The target, 5-formyltetrahydrofolate cyclo-ligase from Prevotellaceae (possibly one domain of it): MNQEKISIRNTIKEQMRHLTTEKVGEMSLAFVPTLLQHPRIKEAQTILLYCALPTEVQTLQLIKELKEMGKNIVLPVVTGETTMEIRMFTDEKDLRKGSFGILEPQGKVLNNLPLIDIAIVPGLAFSADGKRLGRGKGYYDRLLKHIPQCYKIGICFSFQLINHIPTTQYDVMMNEVIAL
The starting binder, a 75-residue minibinder: NEEIVARFRRLAAEYRRETDPERQYELMSQLFRAYDDLSTSAPAFSEVFAELSRLFQEYAALYPDRALEFYLYPG

Predicted starting complex, target first:
């Protein structure tokens, strides 16, 4: 189990060595029209997105487009060894550079987590049946357990979609995976 | 842990003097390794974390594509 997870992580790391920030940005833009036309996203009012690491599907343009459609956007921020807060996003002034230069949301805390209709979830790898491999810290698994009614869409680049991901009964499953 | 902190400080001082891109990459890798070896309960952990964050932000501004692999360290 652990060796299999290590092997998958190493394969993904190797693929990332062939990427540039420009290429990641280009590949990320394809997600915008796909998600804007998604029936569940069209119906949703409150959408959990994320502040992307430079190696993840970049979300800033998607966030802007969904705000223009009238959606409420909420974003997570790590606040402790095992905790995240969910913060409302109004505009880019709510984003500030945090540790290691990574953007963090600074908006008002959302306490009523059941309001979240859909979560757009990053990961190192996904399988088509909804399994997710994260970086091993468990933040999303803990968060998503508190909103089981939320529709969960994993998004990743095509090379991050793989046939087999070892999971336990404690890993949260995605309802859908979109790999472009 | 005191040995890890001393090593980190030496690497950081060397990094600040270094101008060769390949040596900067090598030193950044060693800085992240020292950081990863350091216990979060060590007295100097906050100091090491803040310094690495500063140095890395400068590194990533110069070499945004090469910096991508280091984002896998902080999770």
């Amino acid at each position: 189990m652990n060796q299999e997870k290590i092997s998958i992580r190493n394969t993904i790391k190797e693929q990332m060595r062939h990427l540039t920030t420009e290429k990641v940005g280009e590949m990320s833009l394809a997600f915008v029209p796909t998600l804007l036309q998604h029936p569940r996203i069209k119906e949703a009012q409150t959408i959990l997105l994320y502040c992307a690491l430079p190696t993840e599907v970049q979300t800033l343009q998607l966030i802007k487009e969904l705000k223009e459609m009238g959606k409420n956007i909420v974003l997570p921020v790590v606040t402790g060894e095992t905790t995240m807060e969910i913060r409302m996003f109004t505009d880019e002034k709510d984003l500030r550079k945090g540790s290691f230069g990574i953007l963090e949301p600074q908006g008002k805390v959302l306490n009523n987590l059941p309001l979240i209709d859909i979560a757009i979830v990053p990961g190192l790898a996904f399988s088509a049946d909804g399994k997710r491999l994260g970086r091993g810290k468990g933040y999303y698994d803990r968060l998503l357990k508190h909103i089981p009614q939320c529709y969960k869409i994993g998004i990743c680049f095509s090379f991050q979609l793989i046939n087999h991901i070892p999971t336990t009964q404690y890993d949260v499953m995605m309802n859908e995976v979109i790999a472009l | 842990n005191e040995e890890i902190v001393a090593r980190f400080r030496r690497l950081a001082a060397e990094y600040r003097r270094e101008t060769d891109p390949e040596r900067q990459y090598e030193l950044m890798s060693q800085l992240f390794r020292a950081y990863d070896d350091l216990s979060t309960s060590a007295p100097a952990f906050s100091e090491v974390f803040a310094e690495l964050s500063r140095l890395f932000q400068e590194y990533a501004a110069l070499y945004p594509d090469r910096a991508l692999e280091f984002y896998l360290y902080p999770g």

The binding site on the target combined a helical stretch (Lys13, Met16, Arg17, Thr21, Val24), a strand running from Lys97 to Ile102 with Phe100 near its middle, and loops contributing Leu19, Thr20, Leu53, Pro54, Thr55, Arg135 and Lys137. It offered greasy surface, exposed backbone and several positive charges. In the starting binder, helix 2 placed Phe32 against Phe100; helix 3 surrounded that same ring with Phe49, Leu52, Ser53, Phe56 and Gln57; and helix 4 laid Asp65, Leu68, Tyr71 and Leu72 along the helical stretch and the nearby loops.

All the structures here, and all the effects on binding, were computed by a structure prediction model; none was measured in a laboratory. Each mutant was built on the best design so far, the baseline, and replaced it only if predicted to bind better.

The first mutant carried S53A, L68V and E69D. Its predicted effect on target engagement was a large reduction relative to the baseline. Binder Ser53 had hydrogen-bonded to the backbone of target Phe100, Leu68 had nestled among Leu19, Thr20, Thr21, Pro54 and Thr55, and Glu69 had only come near Arg17. The mutant's pose was too uncertain to show what replaced these contacts. Alanine cannot make a side-chain hydrogen bond and valine is smaller than leucine, so both losses may have counted.

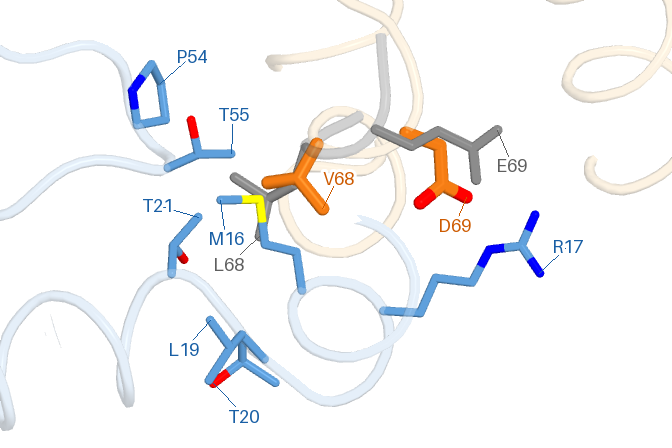
Close-up of L68V and E69D laid onto the earlier design's pose, with the old side chains gray, the new ones orange, and target residues including Arg17, Thr21 and Pro54 blue. In every panel, a dashed line is a polar contact in that particular model; the text goes by what most predictions agree on, which may be fewer bonds.

The second mutant carried F49Y and L68T. Under these changes, the predicted affinity moved downward. Phe49, on helix 3, had rested against target Ser99 and Phe100, while Leu68 filled its greasy spot on helix 4. No trustworthy pose emerged for the mutant. Threonine is smaller and more polar than leucine, a plausible weakness at position 68, but the two changes were not separated.

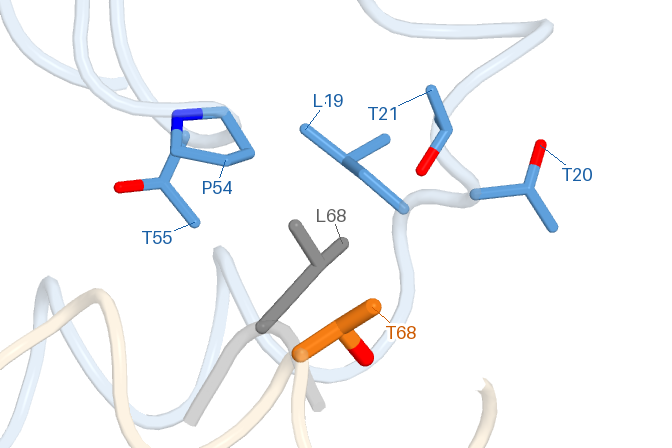
Close-up of L68T, with target residues Leu19, Thr20, Thr21, Pro54 and Thr55.

The third mutant carried D65Q and L72D, both on helix 4. What it did to binding, by prediction, was reduce it. Asp65 had hydrogen-bonded to Thr21, through both its side chain and its backbone, and Leu72 had sat against Lys13, Met16 and Leu124. The new contacts could not be read with confidence. Putting a charge where leucine met greasy neighbors probably cost something, even with Lys13 nearby.

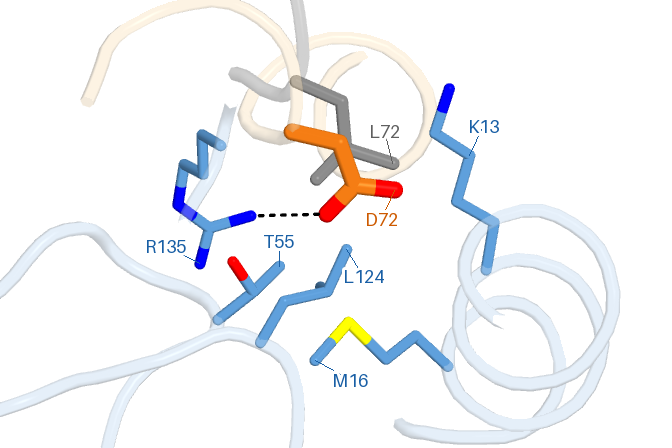
Close-up of L72D, with target residues Lys13, Met16, Thr55, Leu124 and Arg135.

The fourth mutant carried F32L, E69V and Y71I. Its effect on target engagement was predicted to be a large drop from the baseline. Phe32 had touched Phe100, Tyr71 had covered Pro54 and Ile102, and Glu69 had sat at the edge near Arg17. Again the pose was unreliable. Two aromatic rings were lost together, which may have thinned the cover over this surface.

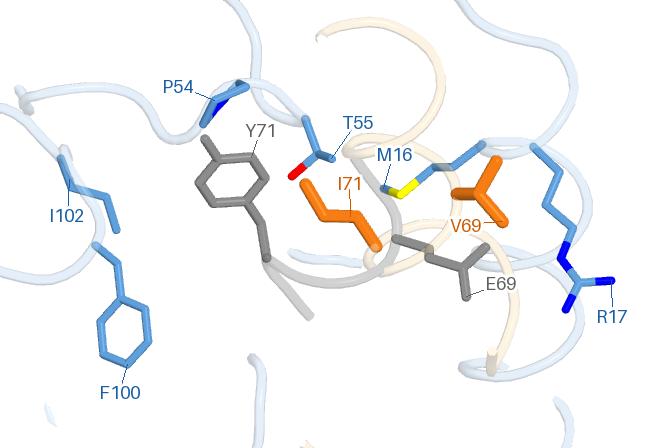
Close-up of Y71I and E69V laid onto the earlier design's pose, with target residues including Arg17, Pro54 and Ile102.

The fifth mutant carried F49Y and S53D, neighbors on helix 3. Under these changes, the predicted affinity moved upward, and the mutant became the baseline. Tyr49 kept the contacts of Phe49 with Ser99 and Phe100 and added a hydrogen bond to Ser99. Asp53 kept the bond to the backbone of Phe100 and also touched Ser99. The added polar contact is a likely contributor, though the pair cannot be split.

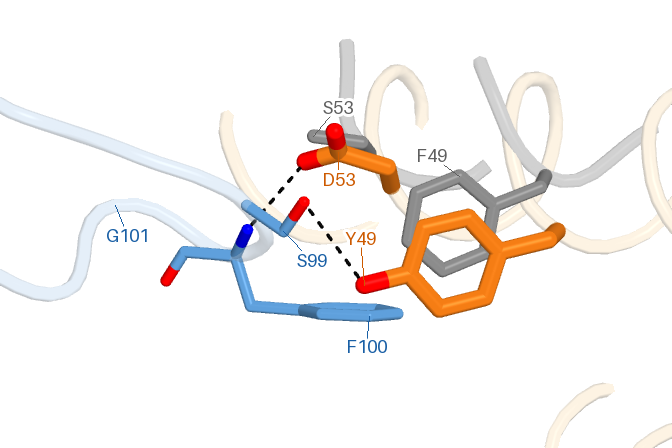
Close-up of S53D and F49Y, with target residues Ser99, Phe100 and Gly101.

The sixth mutant carried Y49V, D53R and Y71L. What it did to predicted binding was reduce it greatly. Tyr49 and Asp53 had both hydrogen-bonded to the strand, and Tyr71 had covered Pro54 and Ile102 while its backbone bonded to Arg135. The mutant's own contacts were unresolved. Valine cannot replace tyrosine's hydrogen bond, and D53R reversed a charge; either could have hurt.

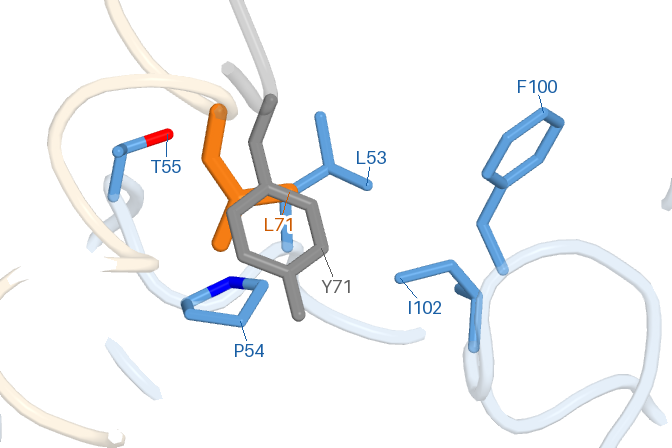
Close-up of Y71L laid onto the earlier design's pose, with target residues Leu53, Pro54, Thr55, Phe100 and Ile102.

The seventh mutant carried L68F and G75I. Its effect on target engagement was predicted to be a large improvement, and it became the baseline. Phe68 kept every contact of Leu68 and reached Val24 as well. Ile75, near the chain's end, now rested against Phe100, which glycine had only approached. Gln57 and Tyr71 gained hydrogen bonds to the backbones of Gly98 and Phe100, while Tyr49 lost its bond to Ser99 and Asp65 some of its contacts. Larger greasy side chains probably buried more surface, but the two changes came together.

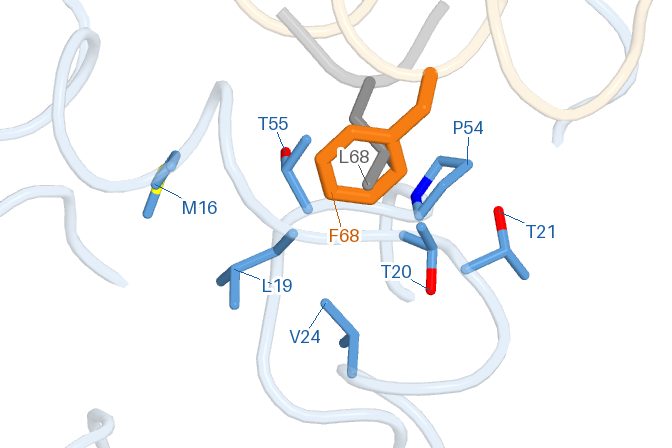
Close-up of L68F, with target residues Met16, Leu19, Thr20, Thr21, Val24, Pro54 and Thr55.

The eighth mutant carried E3A, E22A and P74L. Under these changes, the predicted affinity moved downward. Glu3 and Glu22 had no steady contact with the target before or after. Pro74 had touched Lys137; Leu74 turned to Leu53 and Phe100 instead, and its backbone bonded to Arg135. Meanwhile Ile75 let go of Phe100 and Leu72 lost its backbone bond to Lys13. The new leucine may simply have displaced Ile75.

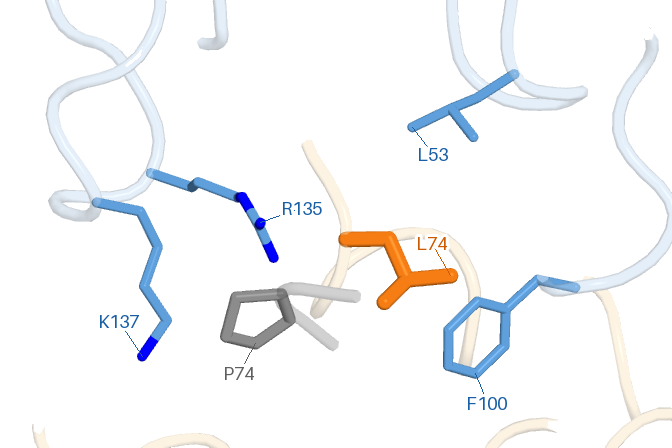
Close-up of P74L, with target residues Leu53, Phe100, Arg135 and Lys137.

The ninth mutant carried F56L, Q57N and F68W. What it did to predicted binding was reduce it sharply. Trp68 kept all of Phe68's contacts and added a hydrogen bond to the backbone of Met16, and Leu56 still met Phe100. Asn57, however, lost touch with the target, and so did Phe32. Asparagine is shorter than glutamine, which may explain the lost reach, but no single change can be blamed.

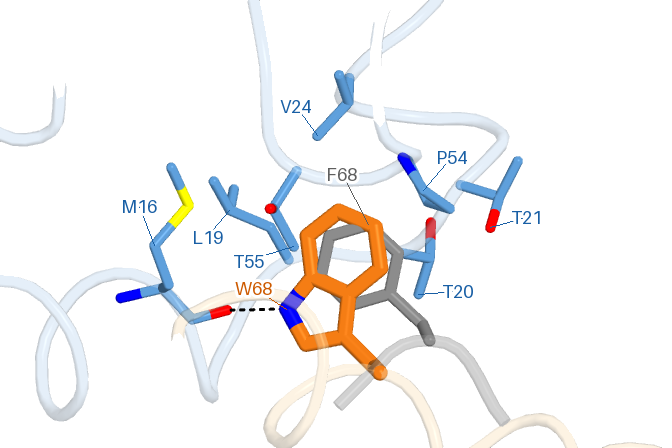
Close-up of F68W, with target residues including Met16, Thr21, Val24 and Pro54.

The tenth mutant carried N1S and P74L. Its effect on target engagement was predicted to be a reduction from the baseline. Residue 1 had no steady contact either way. Leu74 behaved as it had in the eighth mutant, meeting Leu53 and Phe100 while Ile75 lost Phe100 and Leu72 its bond to Lys13. With different partners but the same pattern, P74L is the likeliest common cause.

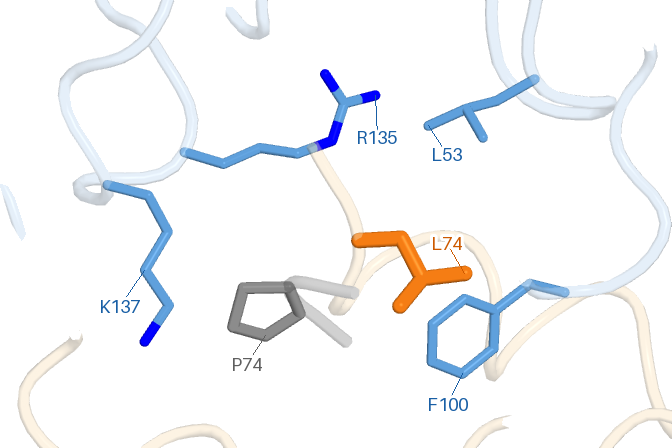
Close-up of P74L, here alongside N1S, with target residues Leu53, Phe100, Arg135 and Lys137.

The eleventh mutant carried N1S, S29D and F45Y. Under these changes, the predicted affinity moved upward, and the mutant became the baseline. Residues 1 and 29 made no steady contact before or after. Phe45, on helix 3, had made none either, but Tyr45 hydrogen-bonded to Lys137, and Tyr35 on helix 2 gained a bond to the same lysine. Tyrosine's hydroxyl offers what phenylalanine lacks, so F45Y is the plausible source, though not an isolated one.

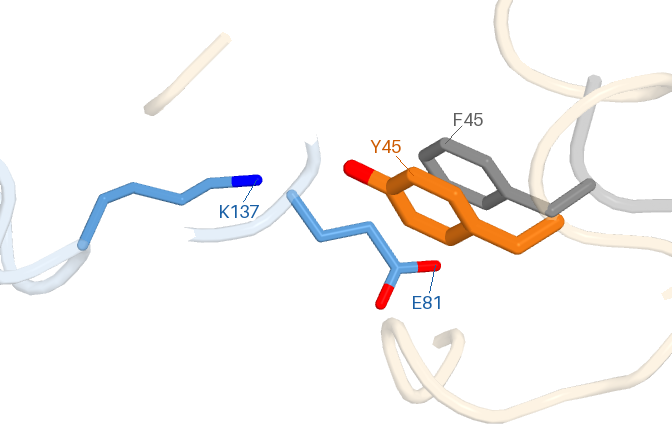
Close-up of F45Y, with target residues Glu81 and Lys137.

The twelfth mutant carried F68L and L72Q. What it did to binding, by prediction, was reduce it. Leu68 lost Val24 but kept its other contacts. Gln72 hydrogen-bonded to the backbone of Lys13, yet gave up Met16, Arg17 and Thr55. Asp29 gained a salt bridge with Lys13, which evidently did not compensate. Less greasy contact at both positions is the simplest reading.

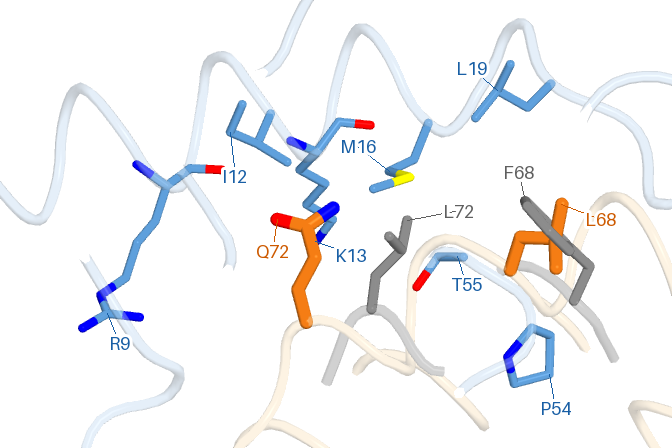
Close-up of F68L and L72Q, with target residues including Lys13, Met16, Leu19, Pro54 and Thr55.

The thirteenth mutant carried P21A and Y25F, both on helix 2. Its effect on target engagement was predicted to be about nil, and the baseline stayed. Neither position had a steady contact with the target, before or after, which fits the result.

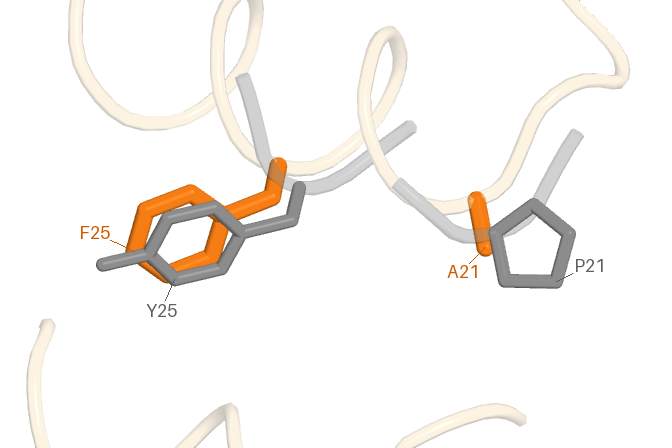
Close-up of P21A and Y25F, where no target residue is close enough to be drawn.

The fourteenth mutant carried F32G, Q57L and I75G. Under these changes, the predicted affinity moved far downward. Gly32 and Gly75 no longer held Phe100, as expected without a side chain. Leu57 still touched Phe100 but lost glutamine's hydrogen bond to the backbone of Gly98. The bonds from Tyr35 and Tyr45 to Lys137 also vanished, and new salt bridges from Asp29 to Arg17 and Asp36 to Lys13 did not make up the difference.

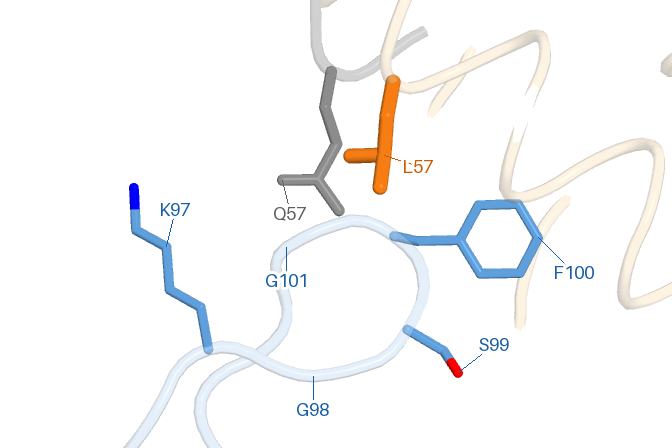
Close-up of Q57L, with target residues Lys97, Gly98, Ser99, Phe100 and Gly101.

The fifteenth mutant carried D53K and F68N. What it did to predicted binding was reduce it greatly. Lys53 still lay against Ser99 and Phe100 but lost the hydrogen bond to the backbone of Phe100. Asn68 gained a bond to Thr21 yet, of Phe68's neighbors, stayed packed only against Pro54. A small polar side chain probably could not replace a large aromatic one there.

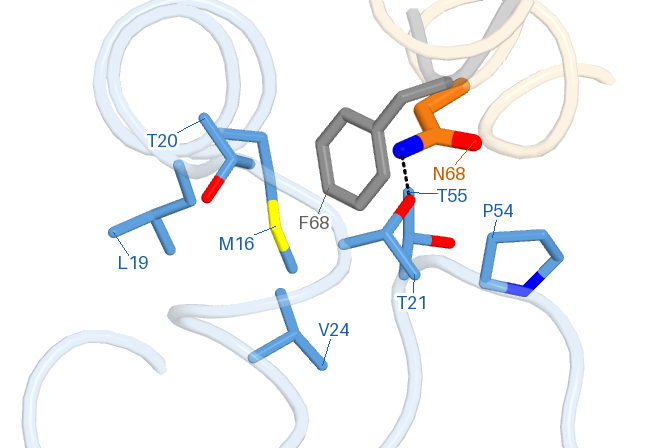
Close-up of F68N, with target residues including Leu19, Thr21, Val24 and Pro54.

The sixteenth mutant carried F32Y and Y35N. Its effect on target engagement was predicted to be a reduction. Tyr32 still rested against Phe100, but Asn35 only came near Lys137, losing tyrosine's hydrogen bond. That loss is the clearest candidate, although Tyr49 also left Ser99.

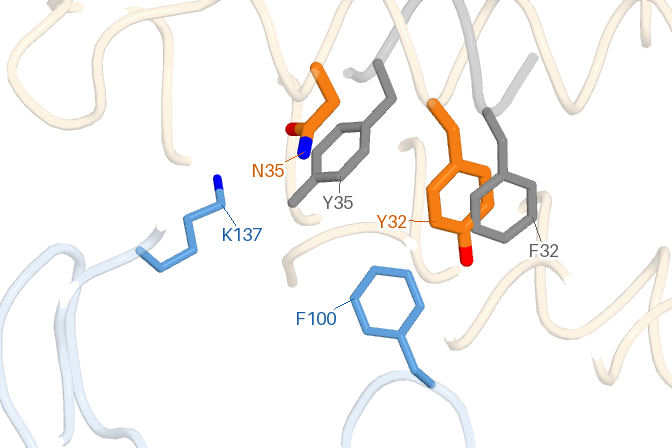
Close-up of F32Y and Y35N, with target residues Phe100 and Lys137.

The seventeenth mutant carried Y25E, D53S and F68I. Under these changes, the predicted affinity moved far downward. Residue 25 remained without contact. Ser53 kept its bond to the backbone of Phe100 but lost Ser99; Ile68 lost Leu19 and Val24. Asp65 regained contacts with Thr20 and Thr21 to little avail. Isoleucine, smaller than phenylalanine, probably covered too little.

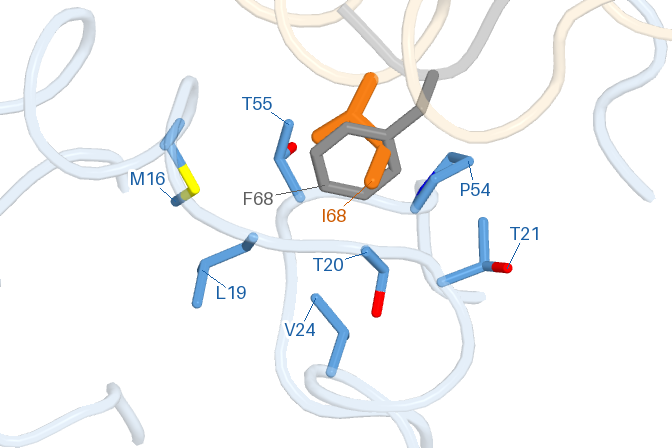
Close-up of F68I, with target residues including Leu19, Thr20, Thr21, Val24 and Pro54.

The eighteenth mutant carried D53G and F68V. What it did to predicted binding was reduce it severely. Gly53 lost the hydrogen bond to the backbone of Phe100, and Val68 kept only Pro54. Both replacements are smaller, and both probably contributed.

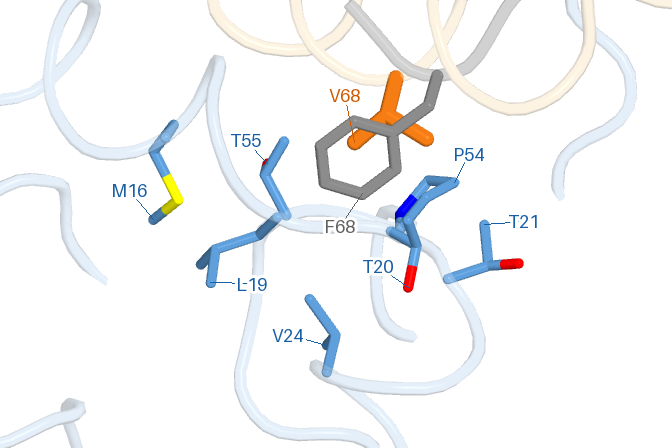
Close-up of F68V, with target residues including Leu19, Thr21, Val24 and Pro54.

The best design overall was therefore the eleventh mutant, predicted to bind far better than the start. It combined N1S, S29D, F45Y, F49Y, S53D, L68F and G75I: SEEIVARFRRLAAEYRRETDPERQYELMDQLFRAYDDLSTSAPAYSEVYAELDRLFQEYAALYPDRAFEFYLYPI

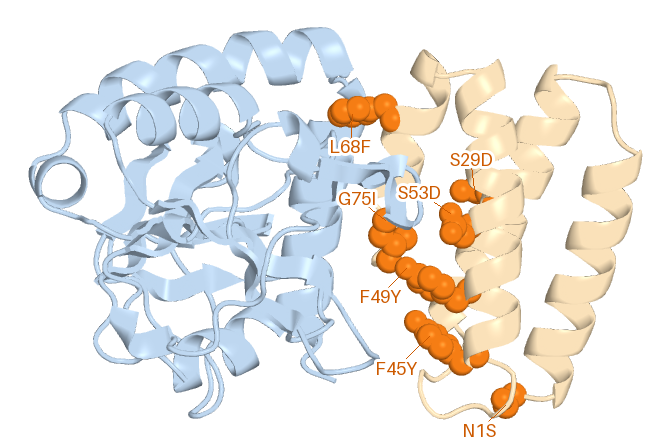
The whole final complex, with the target pale blue, the binder pale orange, and the side chains that differ from the start shown as orange spheres.

Taken together, the predictions favor a binder that grips this target in three places. Between the helical stretch and the Pro54 loop, position 68 favored phenylalanine: valine, threonine, leucine, isoleucine, asparagine and tryptophan all appeared in weaker mutants, though always with other changes. Position 72 beside it favored a greasy leucine over aspartate or glutamine.

Around Phe100, the predictions favor aromatic residues at 32, 56 and 71, tyrosine at 49, glutamine at 57 and isoleucine at 75. Position 53 favored aspartate, which hydrogen-bonds to the strand's backbone; alanine, glycine, lysine and arginine all came with large losses, and so did serine, despite keeping that bond. Near Lys137, tyrosines at 35 and 45 were favored for their hydrogen bonds.

What to avoid, on the same evidence, is shrinking the side chains that meet Phe100, placing polar groups at 68 or 72, and exchanging Pro74 for leucine, which twice accompanied a loss. Most changes were tested in groups, so these preferences are best held as expectations, strongest where several mutants agree.